The site on the target, a bacterial DUF2383 domain-containing protein, posed a mixed chemical problem. Its helices carried nonpolar side chains among acidic and basic ones, so a binder had to cover greasy surface while accommodating the charges beside it. All structures and binding effects described here were computed, and none was measured in the laboratory.

Target sequence: MAPQHSTSADDALHEQRILGRLLSLYEEQHGVYRQVLDLSHRQGETVRNGGTMSQVRRILEEKKRCLDLVARLELTERDAKQAWERGRAGWSVAGKARLHRTLAEVTDLIEEVLACEEQNDLELIARTQVV

Starting minibinder, 72 residues: MSEEEEEIAEIAERLEERGGPAAARKYLRIMESSGSETLKKYLRTLVALGFESGDEARIEAAIEYYLARIER

Backbone model:
Amino acid sequence: MAPQHSTSADDALHEQRILGRLLSLYEEQHGVYRQVLDLSHRQGETVRNGGTMSQVRRILEEKKRCLDLVARLELTERDAKQAWERGRAGWSVAGKARLHRTLAEVTDLIEEVLACEEQNDLELIARTQVV
Amino acid sequence: MSEEEEEIAEIAERLEERGGPAAARKYLRIMESSGSETLKKYLRTLVALGFESGDEARIEAAIEYYLARIER
């Protein structure tokens, strides 16, 4: 049986299929992290406006559901992540650049979330430490 | 061994391979600190994204950002 040969068109289709799955994954993660950022801002506002700990706990539960969803998303395209890494030397410059930009956007958003969450944690700690 | 502890160890191994023992040590010091577990998860996510993008400078910056906040 003769070995299977790829054509240039077949290589481009393969790249586009894997890249499409990864871009879709990270775009969905971005949407969920935007929800987390919005909830994080609402948490901070609630605490600063003297809201109850019950109100804060509802927000924390919503954020937990978002983070659980992100954790599930991180697992859904495991094969595509592995395939991309194995073939990285052969992927197009344009494809690599697209993925890099999308990953940077998600990273920037998570850095915003991190900064907001850090402030929220300090404010919750201060509230639980009555002086 | 919990799934979280396995994730922490896996990232530490990958950091050691890519950036040497010092990078892994800094990361583990953050994971061992008495900080928010949610904030630690965000750092692990940032590091994992940096591996995916191949952006080692962003990985280092994320670790240094958090490390500076736990230093005394």
């Amino acid at each position: 049986m003769a070995p299977q040969h790829s054509t240039s068109a077949d290589d481009a289709l393969h790249e586009q299929r894997i890249l499409g799955r990864l871009l879709s994954l990270y775009e969905e993660q971005h949407g969920v992290y935007r929800q987390v950022l919005d909830l994080s801002h609402r948490q901070g506002e609630t605490v600063r406006n003297g809201g109850t700990m019950s109100q804060v706990r509802r927000i924390l539960e919503e954020k937990k559901r978002c983070l659980d969803l992100v954790a599930r998303l991180e697992l859904t395209e495991r094969d595509a992540k592995q395939a991309w890494e194995r073939g990285r030397a052969g992927w197009s410059v344009a494809g690599k650049a697209r993925l890099h930009r999308t990953l940077a956007e998600v990273t920037d958003l998570i850095e915003e979330v991190l900064a907001c969450e850090e402030q929220n944690d300090l404010e919750l700690i201060a509230r639980t430490q009555v002086v | 061994m919990s799934e979280e502890e396995e994730e922490i160890a896996e990232i530490a191994e990958r950091l050691e391979e890519r950036g040497g023992p010092a990078a892994a040590r800094k990361y583990l010091r953050i994971m061992e600190s008495s900080g928010s577990e949610t904030l630690k998860k965000y750092l692990r996510t940032l590091v994992a994204l940096g591996f995916e993008s191949g952006d080692e400078a962003r990985i280092e910056a994320a670790i240094e950002y958090y490390l500076a906040r736990i230093e005394r």

At the start, binder helix 3 placed L39, Y42 and L46 along the target surface from T107 to E118, with K41 pairing with target E74 and E52 lying against target K81 and L103. From helix 4, R58 formed salt bridges with target D108 and E111, and R69 with target E118. All mutations were in the binder, and each mutant was made from and compared with the current lead, initially this design.

T38S/R69E lowered predicted affinity. R69E replaced the salt bridge to target E118 with a like charge, which plausibly repelled it. On helix 3, S38 lost threonine's marginal contacts, and the K41 bridge to target E74 also disappeared.

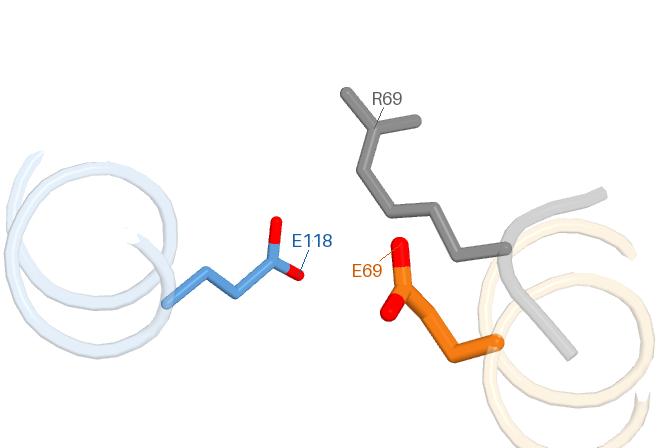
R69E beside target E118, with the old side chain in gray, the new in orange and target residues in blue. Each close-up shows one of several predicted models, with close polar atoms joined by dashes; some don't hold up in repeat predictions, and the text doesn't count them.

Y42M/R58K/R69V was expected to weaken binding. M42 kept target I110, V113 and L114 and reached Y33, but left L67 and E117. Neither K58 nor V69 retained its salt bridges, a likely cost beside this acidic surface.

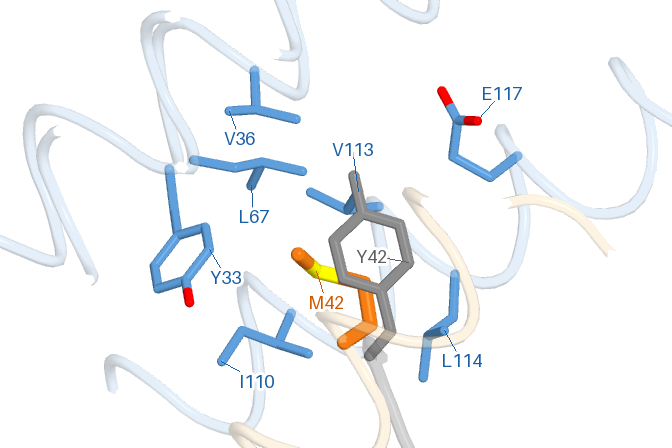
Y42M among target Y33, L67, I110, V113, L114 and E117.

With K41R/F51A/E52K, predicted affinity fell sharply. No reliable binding mode emerged, so the new contacts were unknown. A lysine at 52 would have faced target K81 and R88, suggesting repulsion, although the other mutations could also have contributed.

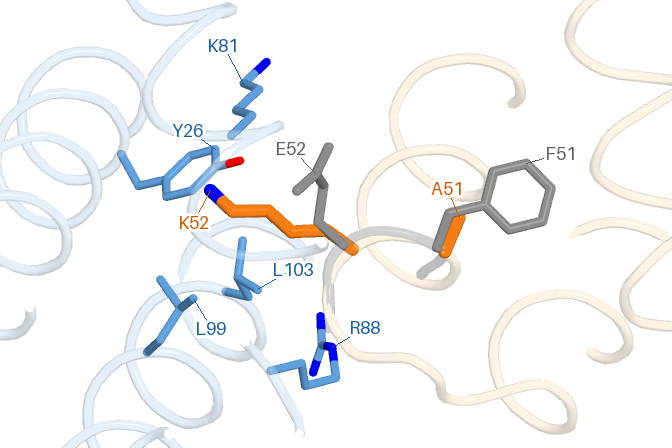
E52K and F51A overlaid on the earlier pose, near target Y26, K81, R88 and L103.

L39M/F51S/R58L was unfavorable for modelled binding. The binder adopted another pose, in which M39 and S51 had no stable partner and L58 met target M53 and R57. Removing the arginine's salt bridges may have helped dislodge it.

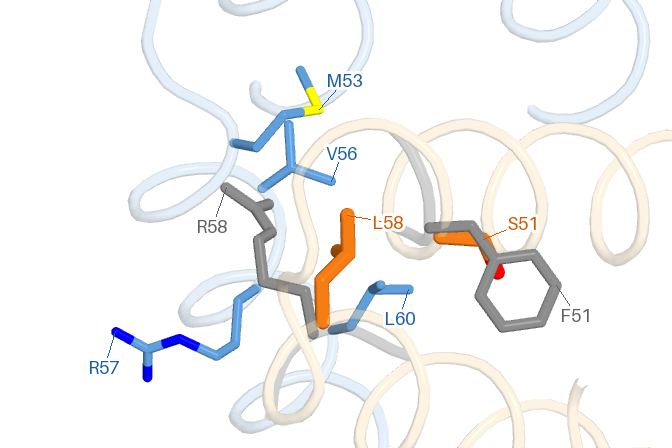
R58L and F51S near target M53, V56, R57 and L60, with the old binder overlaid on the new pose.

Following S36K/Y42F/L46A, the target was predicted to be bound much less well, and the binder could not be placed with certainty. Loop residue S36 had only grazed target D121. Shrinking L46, which had covered target T107, I110 and E111, and removing the Y42 hydroxyl were possible causes.

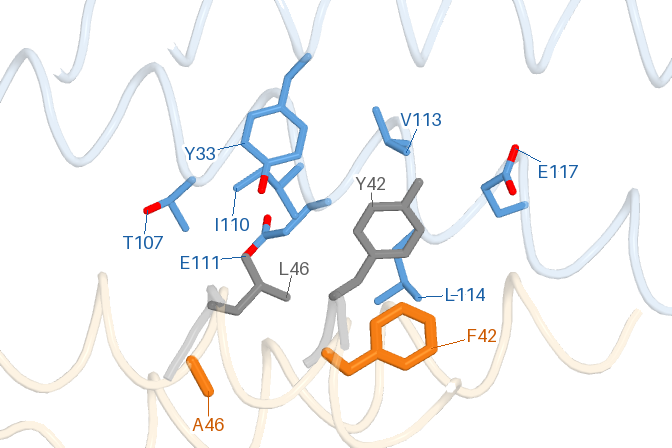
Y42F and L46A overlaid on the earlier pose, near target Y33, T107, I110 and L114.

L49W/F51I gave a large drop in computed affinity, with no dependable pose. L49, on helix 3, had lightly touched target Y26, L103, V106, T107 and I110, and tryptophan may have fitted poorly among them.

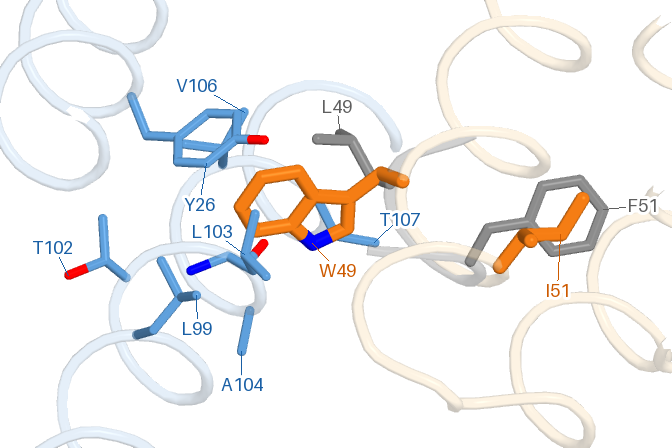
L49W and F51I overlaid on the earlier pose, near target Y26, L103, V106 and T107.

R14K/T38S/L39F was expected to reduce affinity greatly. L39 had rested against target L114, E117 and E118, whereas T38 and helix 1 residue R14 had made little or no contact. Without a trustworthy complex, the loss could not be assigned.

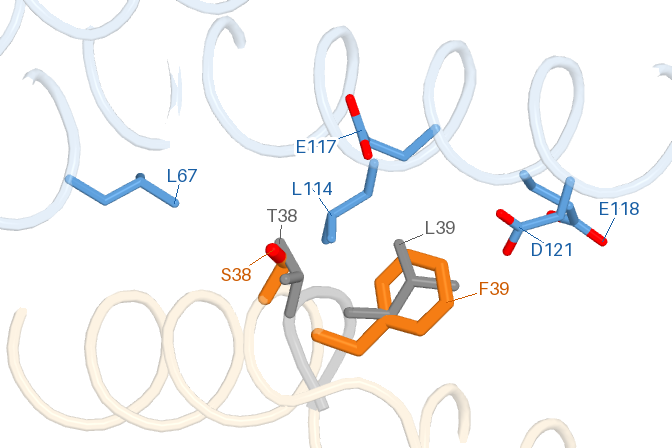
L39F and T38S near target L67, L114, E117 and E118.

With L46M/L49M, predicted affinity decreased steeply, and the binder's position was unresolved. Both leucines had faced the target around T107 and I110. Methionine preserved their nonpolar character, so branching or lower flexibility may have mattered.

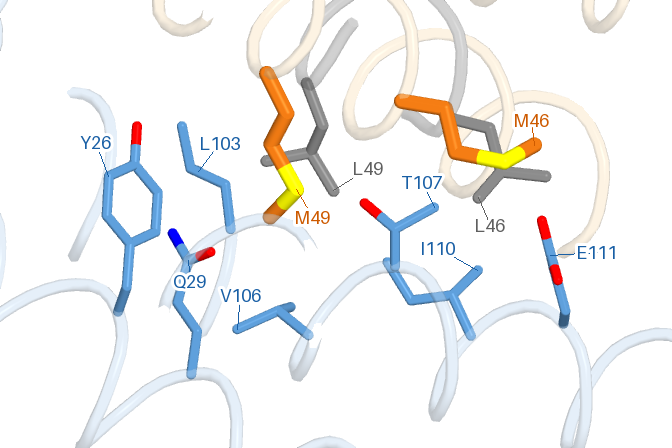
L49M and L46M near target Y26, L103, T107 and I110.

Y42F/T45V/R58H was strongly unfavorable in the model, which found no convincing pose. T45, on helix 3, had only brushed target Y33, E74 and I110. Histidine, shorter than arginine and mostly neutral, was unlikely to sustain the bridges to target D108 and E111.

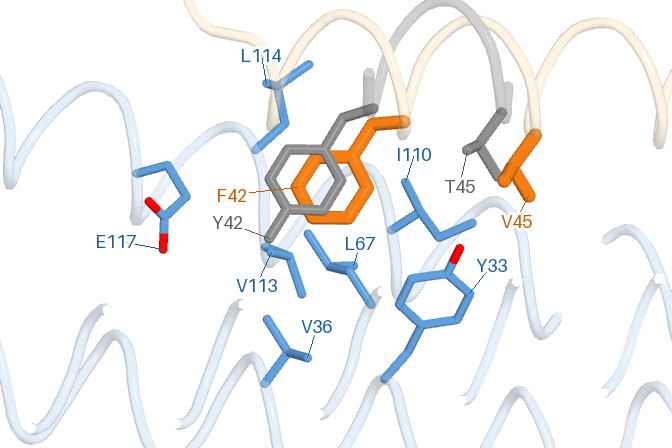
Y42F and T45V near target Y33, L67, I110 and E117.

Following E6R/K41F/E52L, the target was predicted to be bound far better. F41 traded the salt bridge with target E74 for packing on V70 and A71. L52 kept its contacts with target K81 and L103 and its backbone hydrogen bond to R88, and added Y26, W84 and E85. Nonpolar side chains thus appeared to suit both positions, while R6, on helix 1, had no lasting contact. Binder R14 also gained a salt bridge to target E85, and the F51 backbone a hydrogen bond to target R88. All three mutations were carried into the new lead.

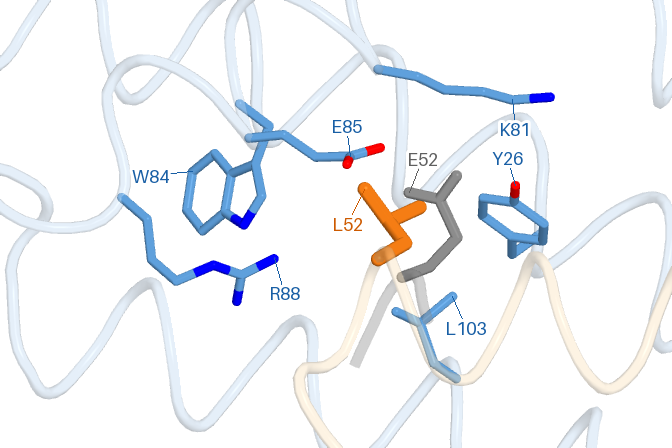
E52L among target Y26, K81, W84, E85, R88 and L103.

F51A/R58Y markedly lowered computed affinity and left the pose uncertain. Tyrosine could not supply the charge that had paired with target D108 and E111. Alanine could in principle have kept the backbone bond to target R88, but losing the ring may have altered the local structure.

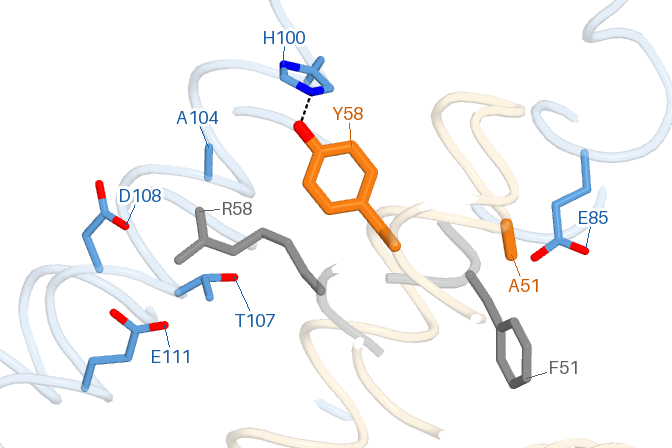
R58Y and F51A near target E85, T107, D108 and E111.

T45A/L46I was expected to raise affinity. Neither position changed partners: A45 still grazed target Y33 and I110, and I46 lay against target T107 and I110. However, binder L39, F41 and L49 gained packing on target L114, L67 and L103, respectively, suggesting that helix 3 sat more snugly. This mutant became the current lead.

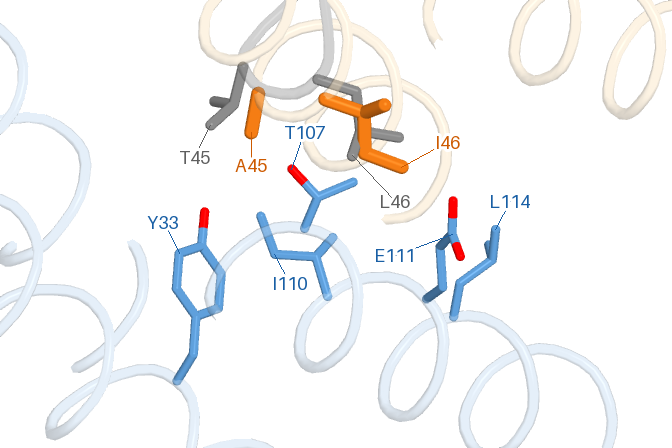
L46I and T45A near target Y33, T107 and I110.

With E3G/L39I/I46W, predicted affinity declined substantially. I39 kept target L114, and G3, on helix 1, lost only a faint contact with target L75. W46 left target I110 for E111 and L114, suggesting that the indole was too large for the isoleucine's place.

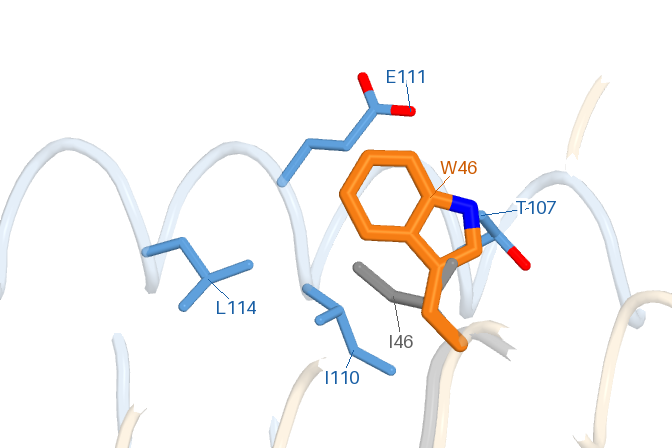
I46W near target T107, I110, E111 and L114.

I46L/L52Y/R58V was highly unfavorable for modelled binding. L46 kept the same partners, but Y52 lost target Y26, W84 and L103, and V58 lost both salt bridges and its packing on target T107. The S53 backbone bond to target R88 also broke. Changes at either 52 or 58 could have explained the decline.

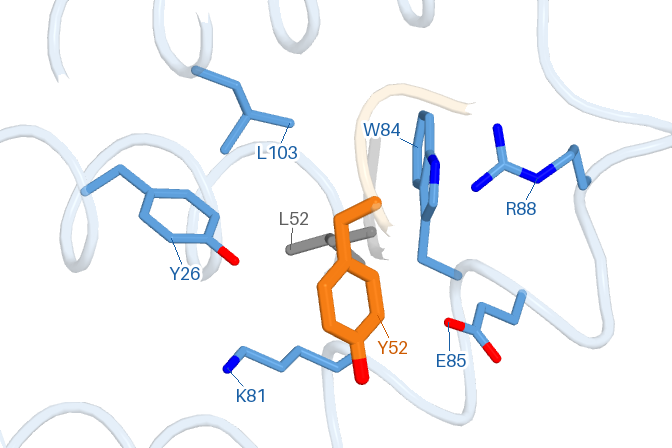
L52Y among target Y26, K81, W84, E85, R88 and L103.

Following E3A/L49F/S53F, much weaker binding was predicted. A3 changed little, F49 lost target T107, and F53 reached target H100 but gave up its backbone bond to R88. Binder L52 also lost its bond to that arginine, and binder R18 came close to its like charge. Packing by Y42 and I46 thinned, as though the added rings had displaced helix 3.

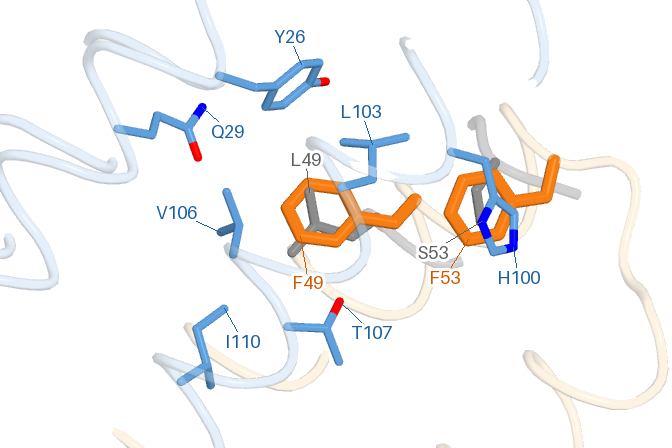
L49F and S53F near target Y26, H100, L103 and V106.

E3I/Y42M/Y66F left computed affinity about the same, and the lead was retained. I3 still skimmed target L75, and F66, on helix 4, kept target L114. M42 held target Y33, I110 and V113 but lost L67, L114 and E117. This tolerance suggested that the arginine mutations had caused the earlier decline with Y42M, although the background differed.

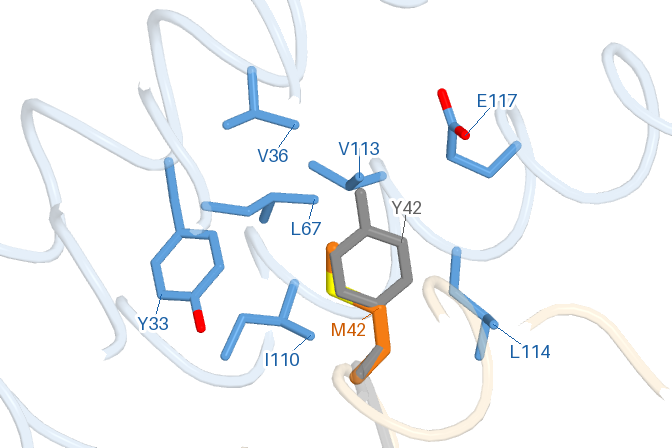
Y42M among target Y33, L67, I110, V113, L114 and E117.

Y27F/L39F/E56Y was expected to increase affinity. F39 extended leucine's contact with target L114 to E117 and E118, while binder L52 lost target W84. F27 on helix 2 and Y56 on helix 4 made no persistent contact, leaving F39 the likeliest, though unproven, contributor. Its earlier showing with R14K/T38S may have reflected those mutations or the older background. This mutant became the lead.

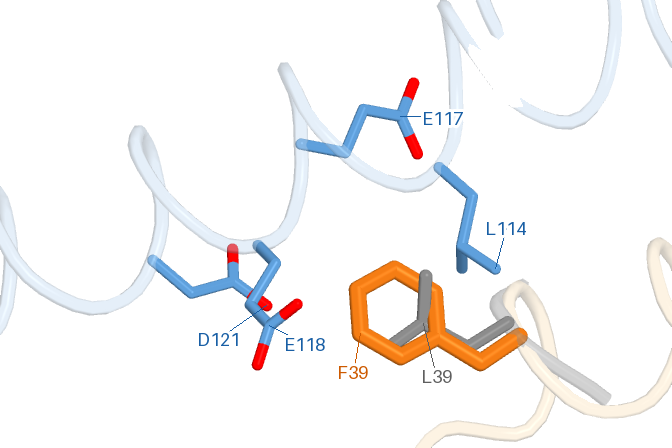
L39F near target L114, E117, E118 and D121.

The best design overall was therefore E6R/Y27F/L39F/K41F/T45A/L46I/E52L/E56Y, predicted to bind far better than the start and with a confidently modelled interface.

Final sequence: MSEEEREIAEIAERLEERGGPAAARKFLRIMESSGSETFKFYLRAIVALGFLSGDYARIEAAIEYYLARIER

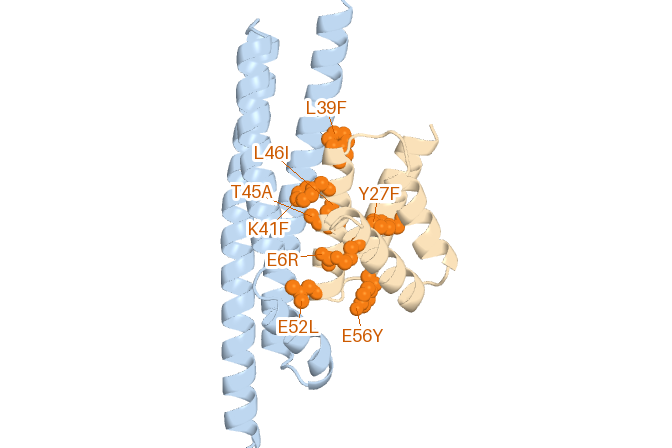
The final complex, with the target in pale blue, the binder in pale orange and side chains differing from the start as orange spheres.

Although mutations were only tested in groups, the predictions favored a largely nonpolar helix 3. It carried phenylalanine at 39 against target L114, E117 and E118, phenylalanine at 41 against target L67 and A71, and tyrosine, or possibly methionine, at 42 over target I110 and V113. Branched aliphatic residues suited 46, 49 and 52, along the target from I110 to L103 and Y26, with alanine at 45 and the backbone of 51 to 53 hydrogen-bonded to target R88. Around this core, the favored design paired arginines at 14, 58 and 69 with target E85, D108/E111 and E118, respectively, while Y65 hydrogen-bonded to target E118 and an aromatic ring at 66 covered target L114. The predictions argued against replacing R58, R69 or F51, placing like charges near target E118 or R88, and introducing aromatic bulk at 46, 49, 52 or 53.